# Side-chain replacements in a minibinder against a winged helix-turn-helix regulator

The target was a winged helix-turn-helix transcriptional regulator from Actinomycetes, or possibly one domain of it.

Target sequence: MLDRIGTKWTSMAVKVLAEAHPQEVRFAELRRRMAGVSQKMLSVTLRGMVRDGLVARRVEPTVPPRVHYRLTDLGLSLEGPLSAIRNWAEEHMAEIDHANARADDLPPDA

Starting binder sequence: MSERDRLFSQLRALLEEVEKLLKEEEADEGGDVEKLKKELEKIKKRMEKISERGENIDNLSEEDKDEFGYRYTELDFAYGELEEIKRRREAQ

Structure prediction before any mutation:
Amino acid sequence: MLDRIGTKWTSMAVKVLAEAHPQEVRFAELRRRMAGVSQKMLSVTLRGMVRDGLVARRVEPTVPPRVHYRLTDLGLSLEGPLSAIRNWAEEHMAEIDHANARADDLPPDA
Amino acid sequence: MSERDRLFSQLRALLEEVEKLLKEEEADEGGDVEKLKKELEKIKKRMEKISERGENIDNLSEEDKDEFGYRYTELDFAYGELEEIKRRREAQ
Repeated sequence: MLDRIGTKWTSMAVKVLAEAHPQEVRFAELRRRMAGVSQKMLSVTLRGMVRDGLVARRVEPTVPPRVHYRLTDLGLSLEGPLSAIRNWAEEHMAEIDHANARADDLPPDA
Repeated sequence: MSERDRLFSQLRALLEEVEKLLKEEEADEGGDVEKLKKELEKIKKRMEKISERGENIDNLSEEDKDEFGYRYTELDFAYGELEEIKRRREAQ
């Protein structure tokens, strides 16, 4: 469970979709707002989220079809926990960066 | 003729092939798992090539990126359903 919902891309997708909610989001916009995600990785992420019931997919029957994504109620309930984790990381990045810099400057343990 | 048109043609053709295979395998409850495994390996390699080409094409419109994205996602869904059928047959 955590290995599916704890991924970077799932967390970013929940954030983007929650910010748009209740407005639906199309694939290209979702990818554009998820810095660094490849098309393949977003596709795989969305498949998992749809299968887990976190994201709903709606097909608009145009030519070509337009597909819209939104969070389900279950998916929306996940934003709180994920936001808390992201906020913690953002608040402590300087501290983590300082620890990394000190470790890089230390002699090897002997 | 364009690189974009060839890419979308390849994507649509593979999606149609995978959807057809899915219907056939759903109807064949005792189907050959080793044959399905070989088909899935070929399909996965083609999916990877299509994804790589999609990332390397410059200047796709936002509509093209959107269409490629959702069509590839449909392909990945269908592939995942075939993987599920394979997994169930392996457990028998």

Nothing here was measured; all structures and effects on binding are predictions.

## 1. Y70L/E81W

Y70L/E81W, in binder helix 3, was predicted to impair binding severely. Y70 had rested against target P65 and V67 and hydrogen-bonded to the P65 backbone, while E81 had formed a salt bridge with target R51. The variant could not be placed reliably on the target. Neither new side chain can reproduce those polar interactions, but their effects were not separated. The starting design remained the current lead.

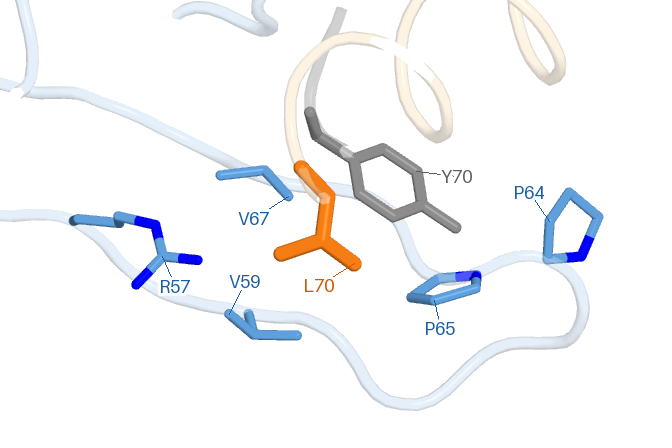
Y70L is shown with the old side chain in gray, the new one in orange, and target R57, V59, P64, P65 and V67 in blue. The close-ups each come from a single predicted structure, whose polar contacts are dashed; a bond that most other predictions lack is treated as absent in the text.

## 2. G69R

G69R, in helix 3, was computed to be highly unfavorable. G69 had only grazed target F27, Q39 and S43, and no dependable binding mode emerged with arginine. The long, charged side chain probably did not fit so close to the target surface.

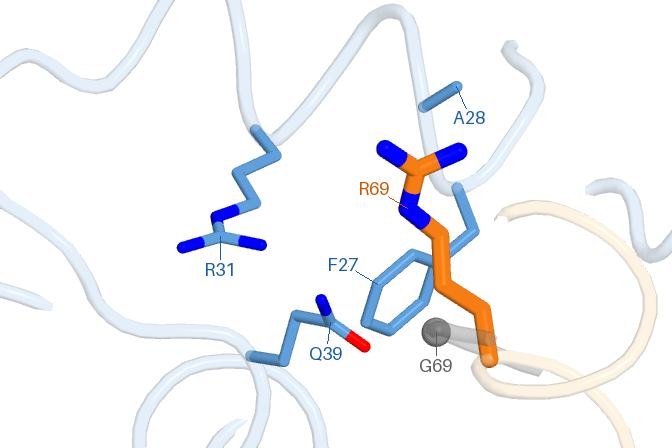
G69R is shown with target F27, A28, R31 and Q39.

## 3. D76S/E81D

The helix 3 pair D76S/E81D was predicted to be neutral and was not retained. D76 had packed against target R47 and formed a salt bridge with it; serine made a backbone hydrogen bond instead. D81 preserved the salt bridge to target R51. New packing of binder E55 against target Q39, and of binder F77 against target R51, may have offset the lost charge pair.

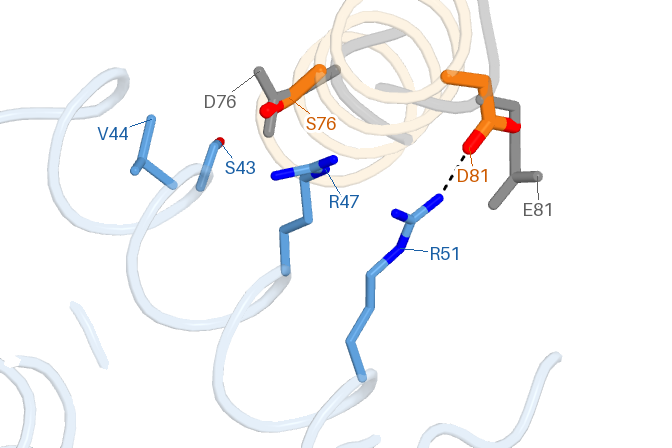
D76S/E81D is shown with target S43, V44, R47 and R51.

## 4. S51Q/E62V

S51Q/E62V came out far behind in the prediction. S51, in helix 2, had hydrogen-bonded to target Q39 and lain against target K40, whereas E62, in helix 3, had scarcely reached target A28 and R32. No reliable complex was obtained. Crowding by glutamine was plausible, although valine's poor helix propensity could also have contributed.

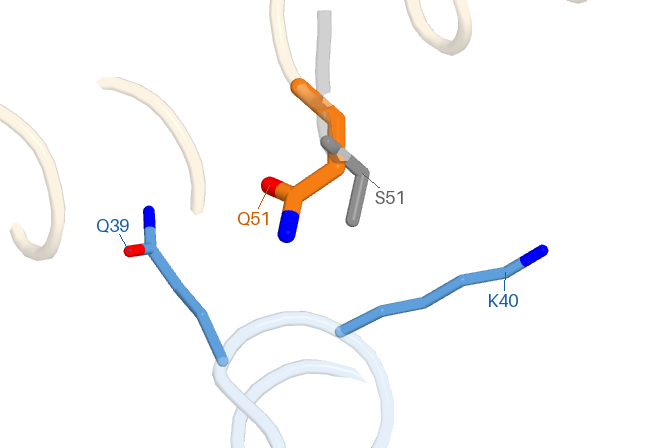
S51Q is shown with target Q39 and K40.

## 5. G69N

G69N was predicted to improve binding and became the current lead. Where glycine had offered little contact, asparagine packed against target F27. Binder T73 also met that ring, and binder Y70 reached target V59. Binder D66 gained a salt bridge to target R66 but lost its packing against target R26 and its hydrogen bonds to the backbone of target F27 and A28. Together with G69R, this suggested room for a compact side chain only.

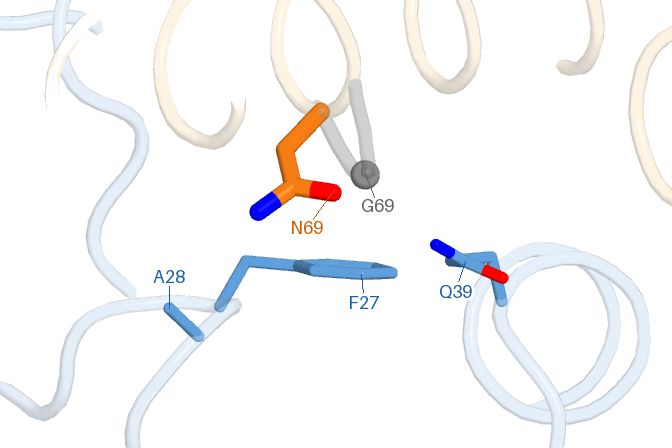
G69N is shown with target F27, A28 and Q39.

## 6. E67R

E67R, in helix 3, came out level in the prediction and was not kept. Both glutamate and arginine lay against target P64. The indifference to charge reversal suggested that this contact relied on the aliphatic part of the side chain.

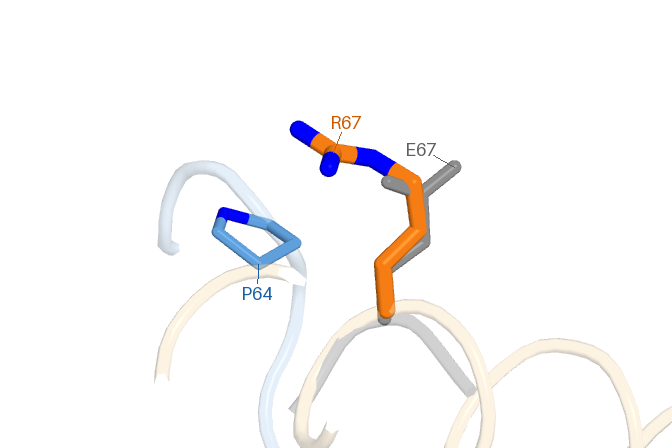
E67R is shown with target P64.

## 7. G54A/F68N

G54A/F68N was computed to be favorable, and both replacements were carried forward. In helix 3, the packing of F68 against target Q39 gave way to a hydrogen bond from N68. Binder N69 also gained a hydrogen bond to that glutamine, while binder E55 lost one to its backbone. Position 54 had no consistent target contact before or after, although alanine may have stabilized helix 2. Amide partners suit a glutamine, but neither replacement was tested alone.

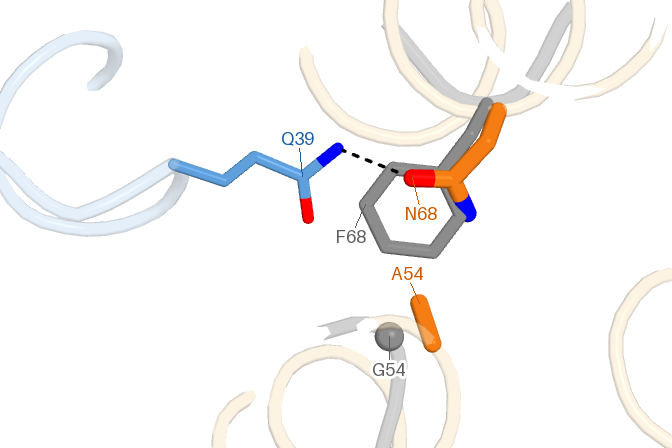
G54A/F68N is shown with target Q39.

## 8. S51E

The S51E variant was expected to be a weaker binder than the current lead. Glutamate kept the hydrogen bond to target Q39 and added packing against target K40. However, binder E48 no longer packed against that lysine, and binder N69 lost its hydrogen bond to target Q39. The longer side chain apparently disturbed neighboring contacts.

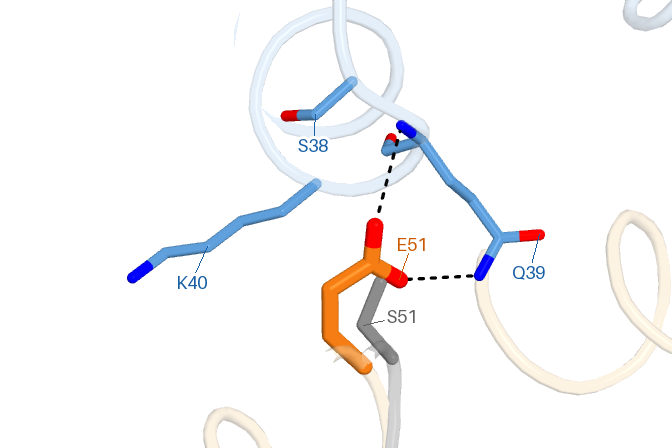
S51E is shown with target S38, Q39 and K40.

## 9. F77M

F77M, in helix 3, came out ahead in the prediction and joined the current lead. Phenylalanine had contacted target R47, V50 and R57; methionine retained only R57. Binder D66 gained packing against target R66, and binder Y70 lost it against target V67. A flexible side chain may have fitted more easily, but the contacts did not explain the gain.

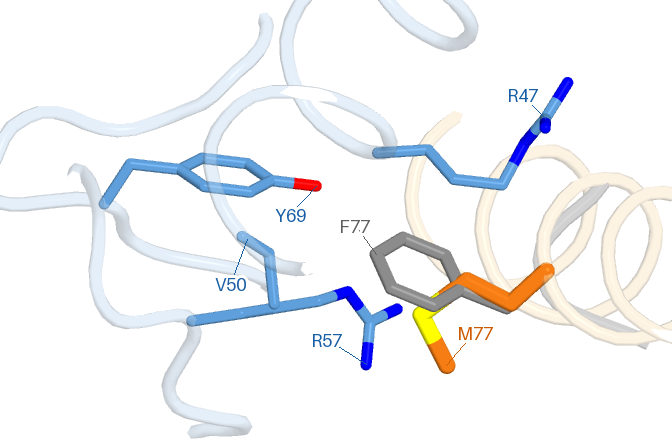
F77M is shown with target R47, V50, R57 and Y69.

## 10. G80R

G80R, in helix 3, was predicted to be strongly deleterious. Glycine had just brushed target R47, and the variant had no well-defined placement. Crowding or repulsion between the two arginines was a likely cause.

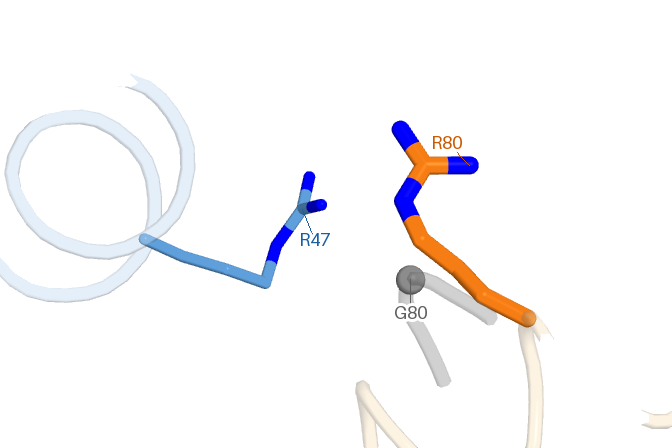
G80R is shown with target R47.

## 11. S51E/E63W

A large impairment of binding was predicted for S51E/E63W. S51 had hydrogen-bonded to target Q39, and E63, in helix 3, had leaned on target P64. The binder shifted, leaving neither new residue in steady contact. Binder E48 and D66 lost their packing against target K40 and R66, respectively, and binder N69 lost its hydrogen bond to target Q39. Because S51E had already been unfavorable alone, the result could not be assigned to tryptophan.

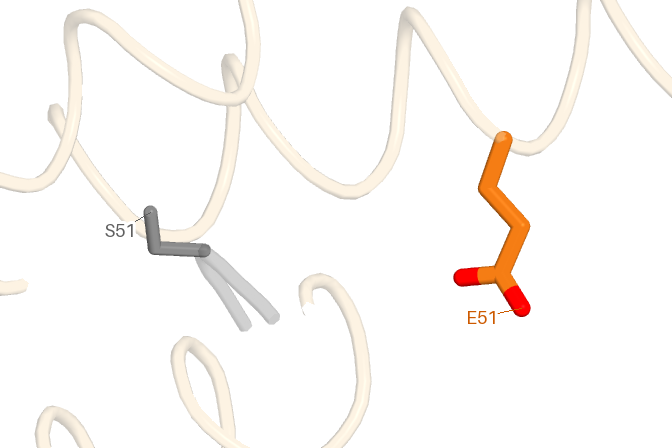
S51E is shown with the old binder laid onto the new pose and no target residue close enough to draw.

## 12. E63V/Y72N

E63V/Y72N was expected to be a much weaker binder. Y72, in helix 3, had covered target Q39, K40 and S43; in the altered binding mode, N72 lay against target P65 instead. Binder position 63 lost its contact with target P64, binder E48 lost its packing and salt bridge with target K40, and binder D66 stopped packing against target R66. Removing the broad aromatic ring may have unseated the helix, though valine could have shared responsibility.

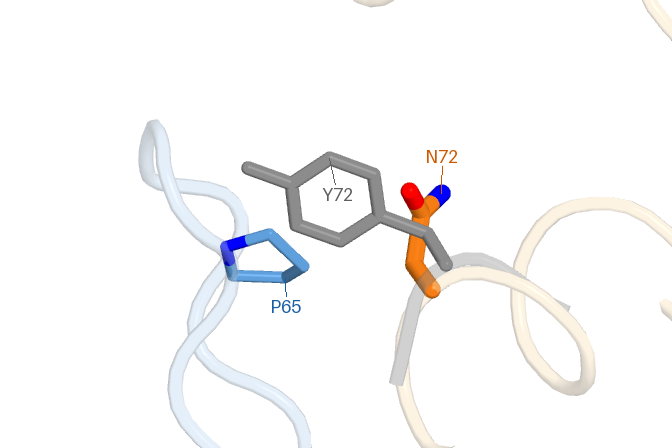
Y72N is shown with target P65, with the old binder laid onto the new pose.

## 13. E63W/E67W

E63W/E67W was predicted to be beneficial and became the current lead. Each glutamate had touched only target P64. W63 now spanned target V63 and P64, and W67 spanned target P64 and P65. Binder D66 moved its packing from target R66 to P64, while binder Y70 and M77 gained contacts with target V67 and R47, respectively. Indole rings pack well against proline and valine, which probably suited this nonpolar loop, although each tryptophan's share was unresolved.

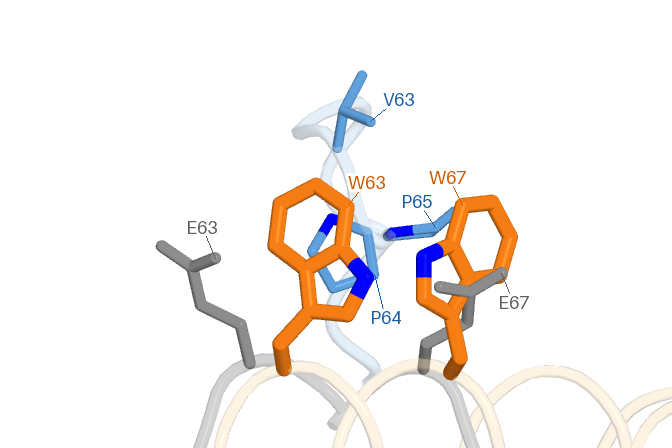
E63W/E67W is shown with target V63, P64 and P65.

## 14. D66E/D76Y

D66E/D76Y, in helix 3, was computed to be very unfavorable. E66 retained the salt bridge to target R26 and contact with target P64, but not the bridge to target R66. Y76 lay against target S43 and V44, giving up aspartate's hydrogen bond to S43 and all its interactions with target R47. Binder S51 and N69 also lost hydrogen bonds, although binder E74 gained packing against target R57. Since serine had been tolerated at position 76 in an earlier background, tyrosine's bulk or the change at 66 may have mattered more than the lost charge.

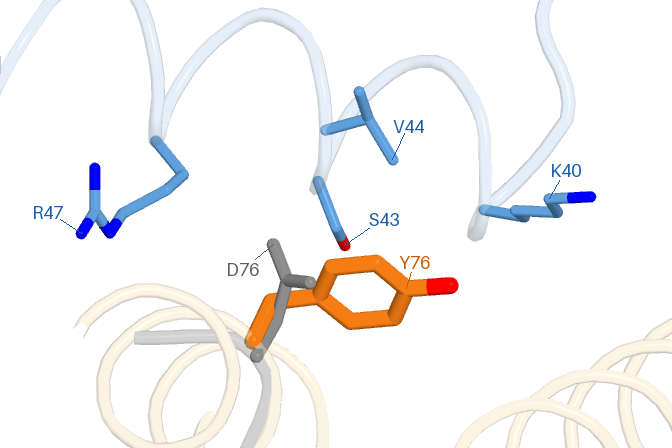
D76Y is shown with target K40, S43, V44 and R47.

## 15. W67S

W67S fell far behind the current lead in the prediction. Tryptophan had covered target P64 and P65, and with serine no credible complex was found. Glutamate and arginine had both reached target P64 in earlier designs, so serine was probably too short to support the loop contact.

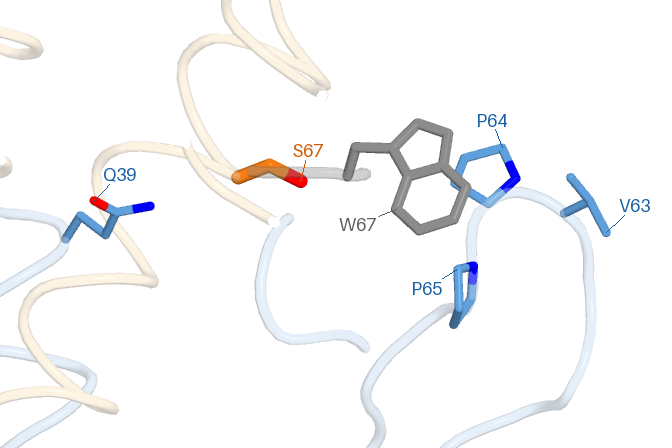
W67S is shown with target Q39, V63, P64 and P65, with the variant laid onto the earlier design's pose.

## 16. Y72R/T73R

Y72R/T73R was predicted to impair binding greatly. Y72 had rested on target Q39, K40 and S43, while T73 had contacted target F27 and hydrogen-bonded to target R57. The variant's position on the target was uncertain. Repulsion from target K40 and R57, crowding and loss of aromatic packing were all possible causes.

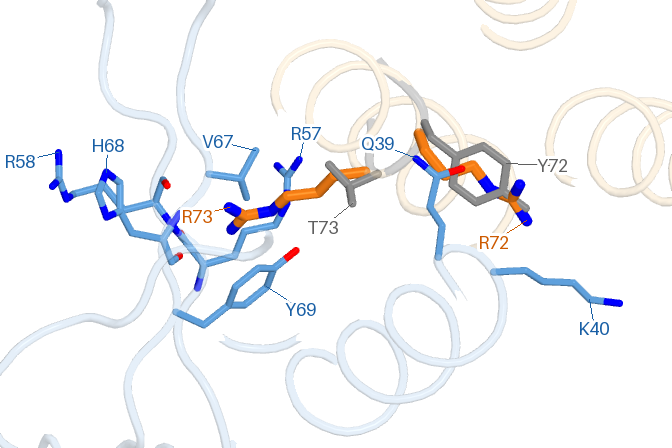
Y72R/T73R is shown with target residues including Q39, K40, R57 and V67, with the variant laid onto the earlier design's pose.

## Final design and interface preferences

The best design was variant 13, which carried G54A/E63W/E67W/F68N/G69N/F77M. It was expected to be a much stronger binder than the starting design, and its interface was modelled with confidence.

Final binder sequence: MSERDRLFSQLRALLEEVEKLLKEEEADEGGDVEKLKKELEKIKKRMEKISERAENIDNLSEWDKDWNNYRYTELDMAYGELEEIKRRREAQ

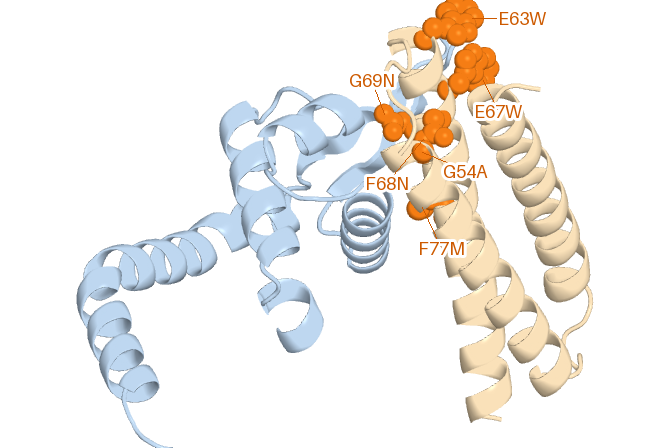
The final complex is shown with the target in pale blue, the binder in pale orange and side chains that differ from the start as orange spheres.

The predictions favored an interface carried mainly by binder helix 3, with large aromatics at 63, 67 and 70 against the target's V63–P65 loop and tyrosine at 72 across target Q39, K40 and S43. Compact amides at 68 and 69 suited target Q39, binder N69 and T73 fitted against target F27, and methionine was preferred to phenylalanine at 77. Acidic binder residues complemented the basic surface: E48 paired with target K40, E55 with target R31, D66 with target R26 and R66, E74 with target R57, D76 with target R47, and E84 with target R51.

The predictions disfavored arginine at binder positions 69 and 80, glutamate in place of the small S51, and serine at 67. With less certainty, because the replacements came in pairs, they also argued against removing Y70 or Y72, lengthening D66, or placing bulky side chains at 73 and 76.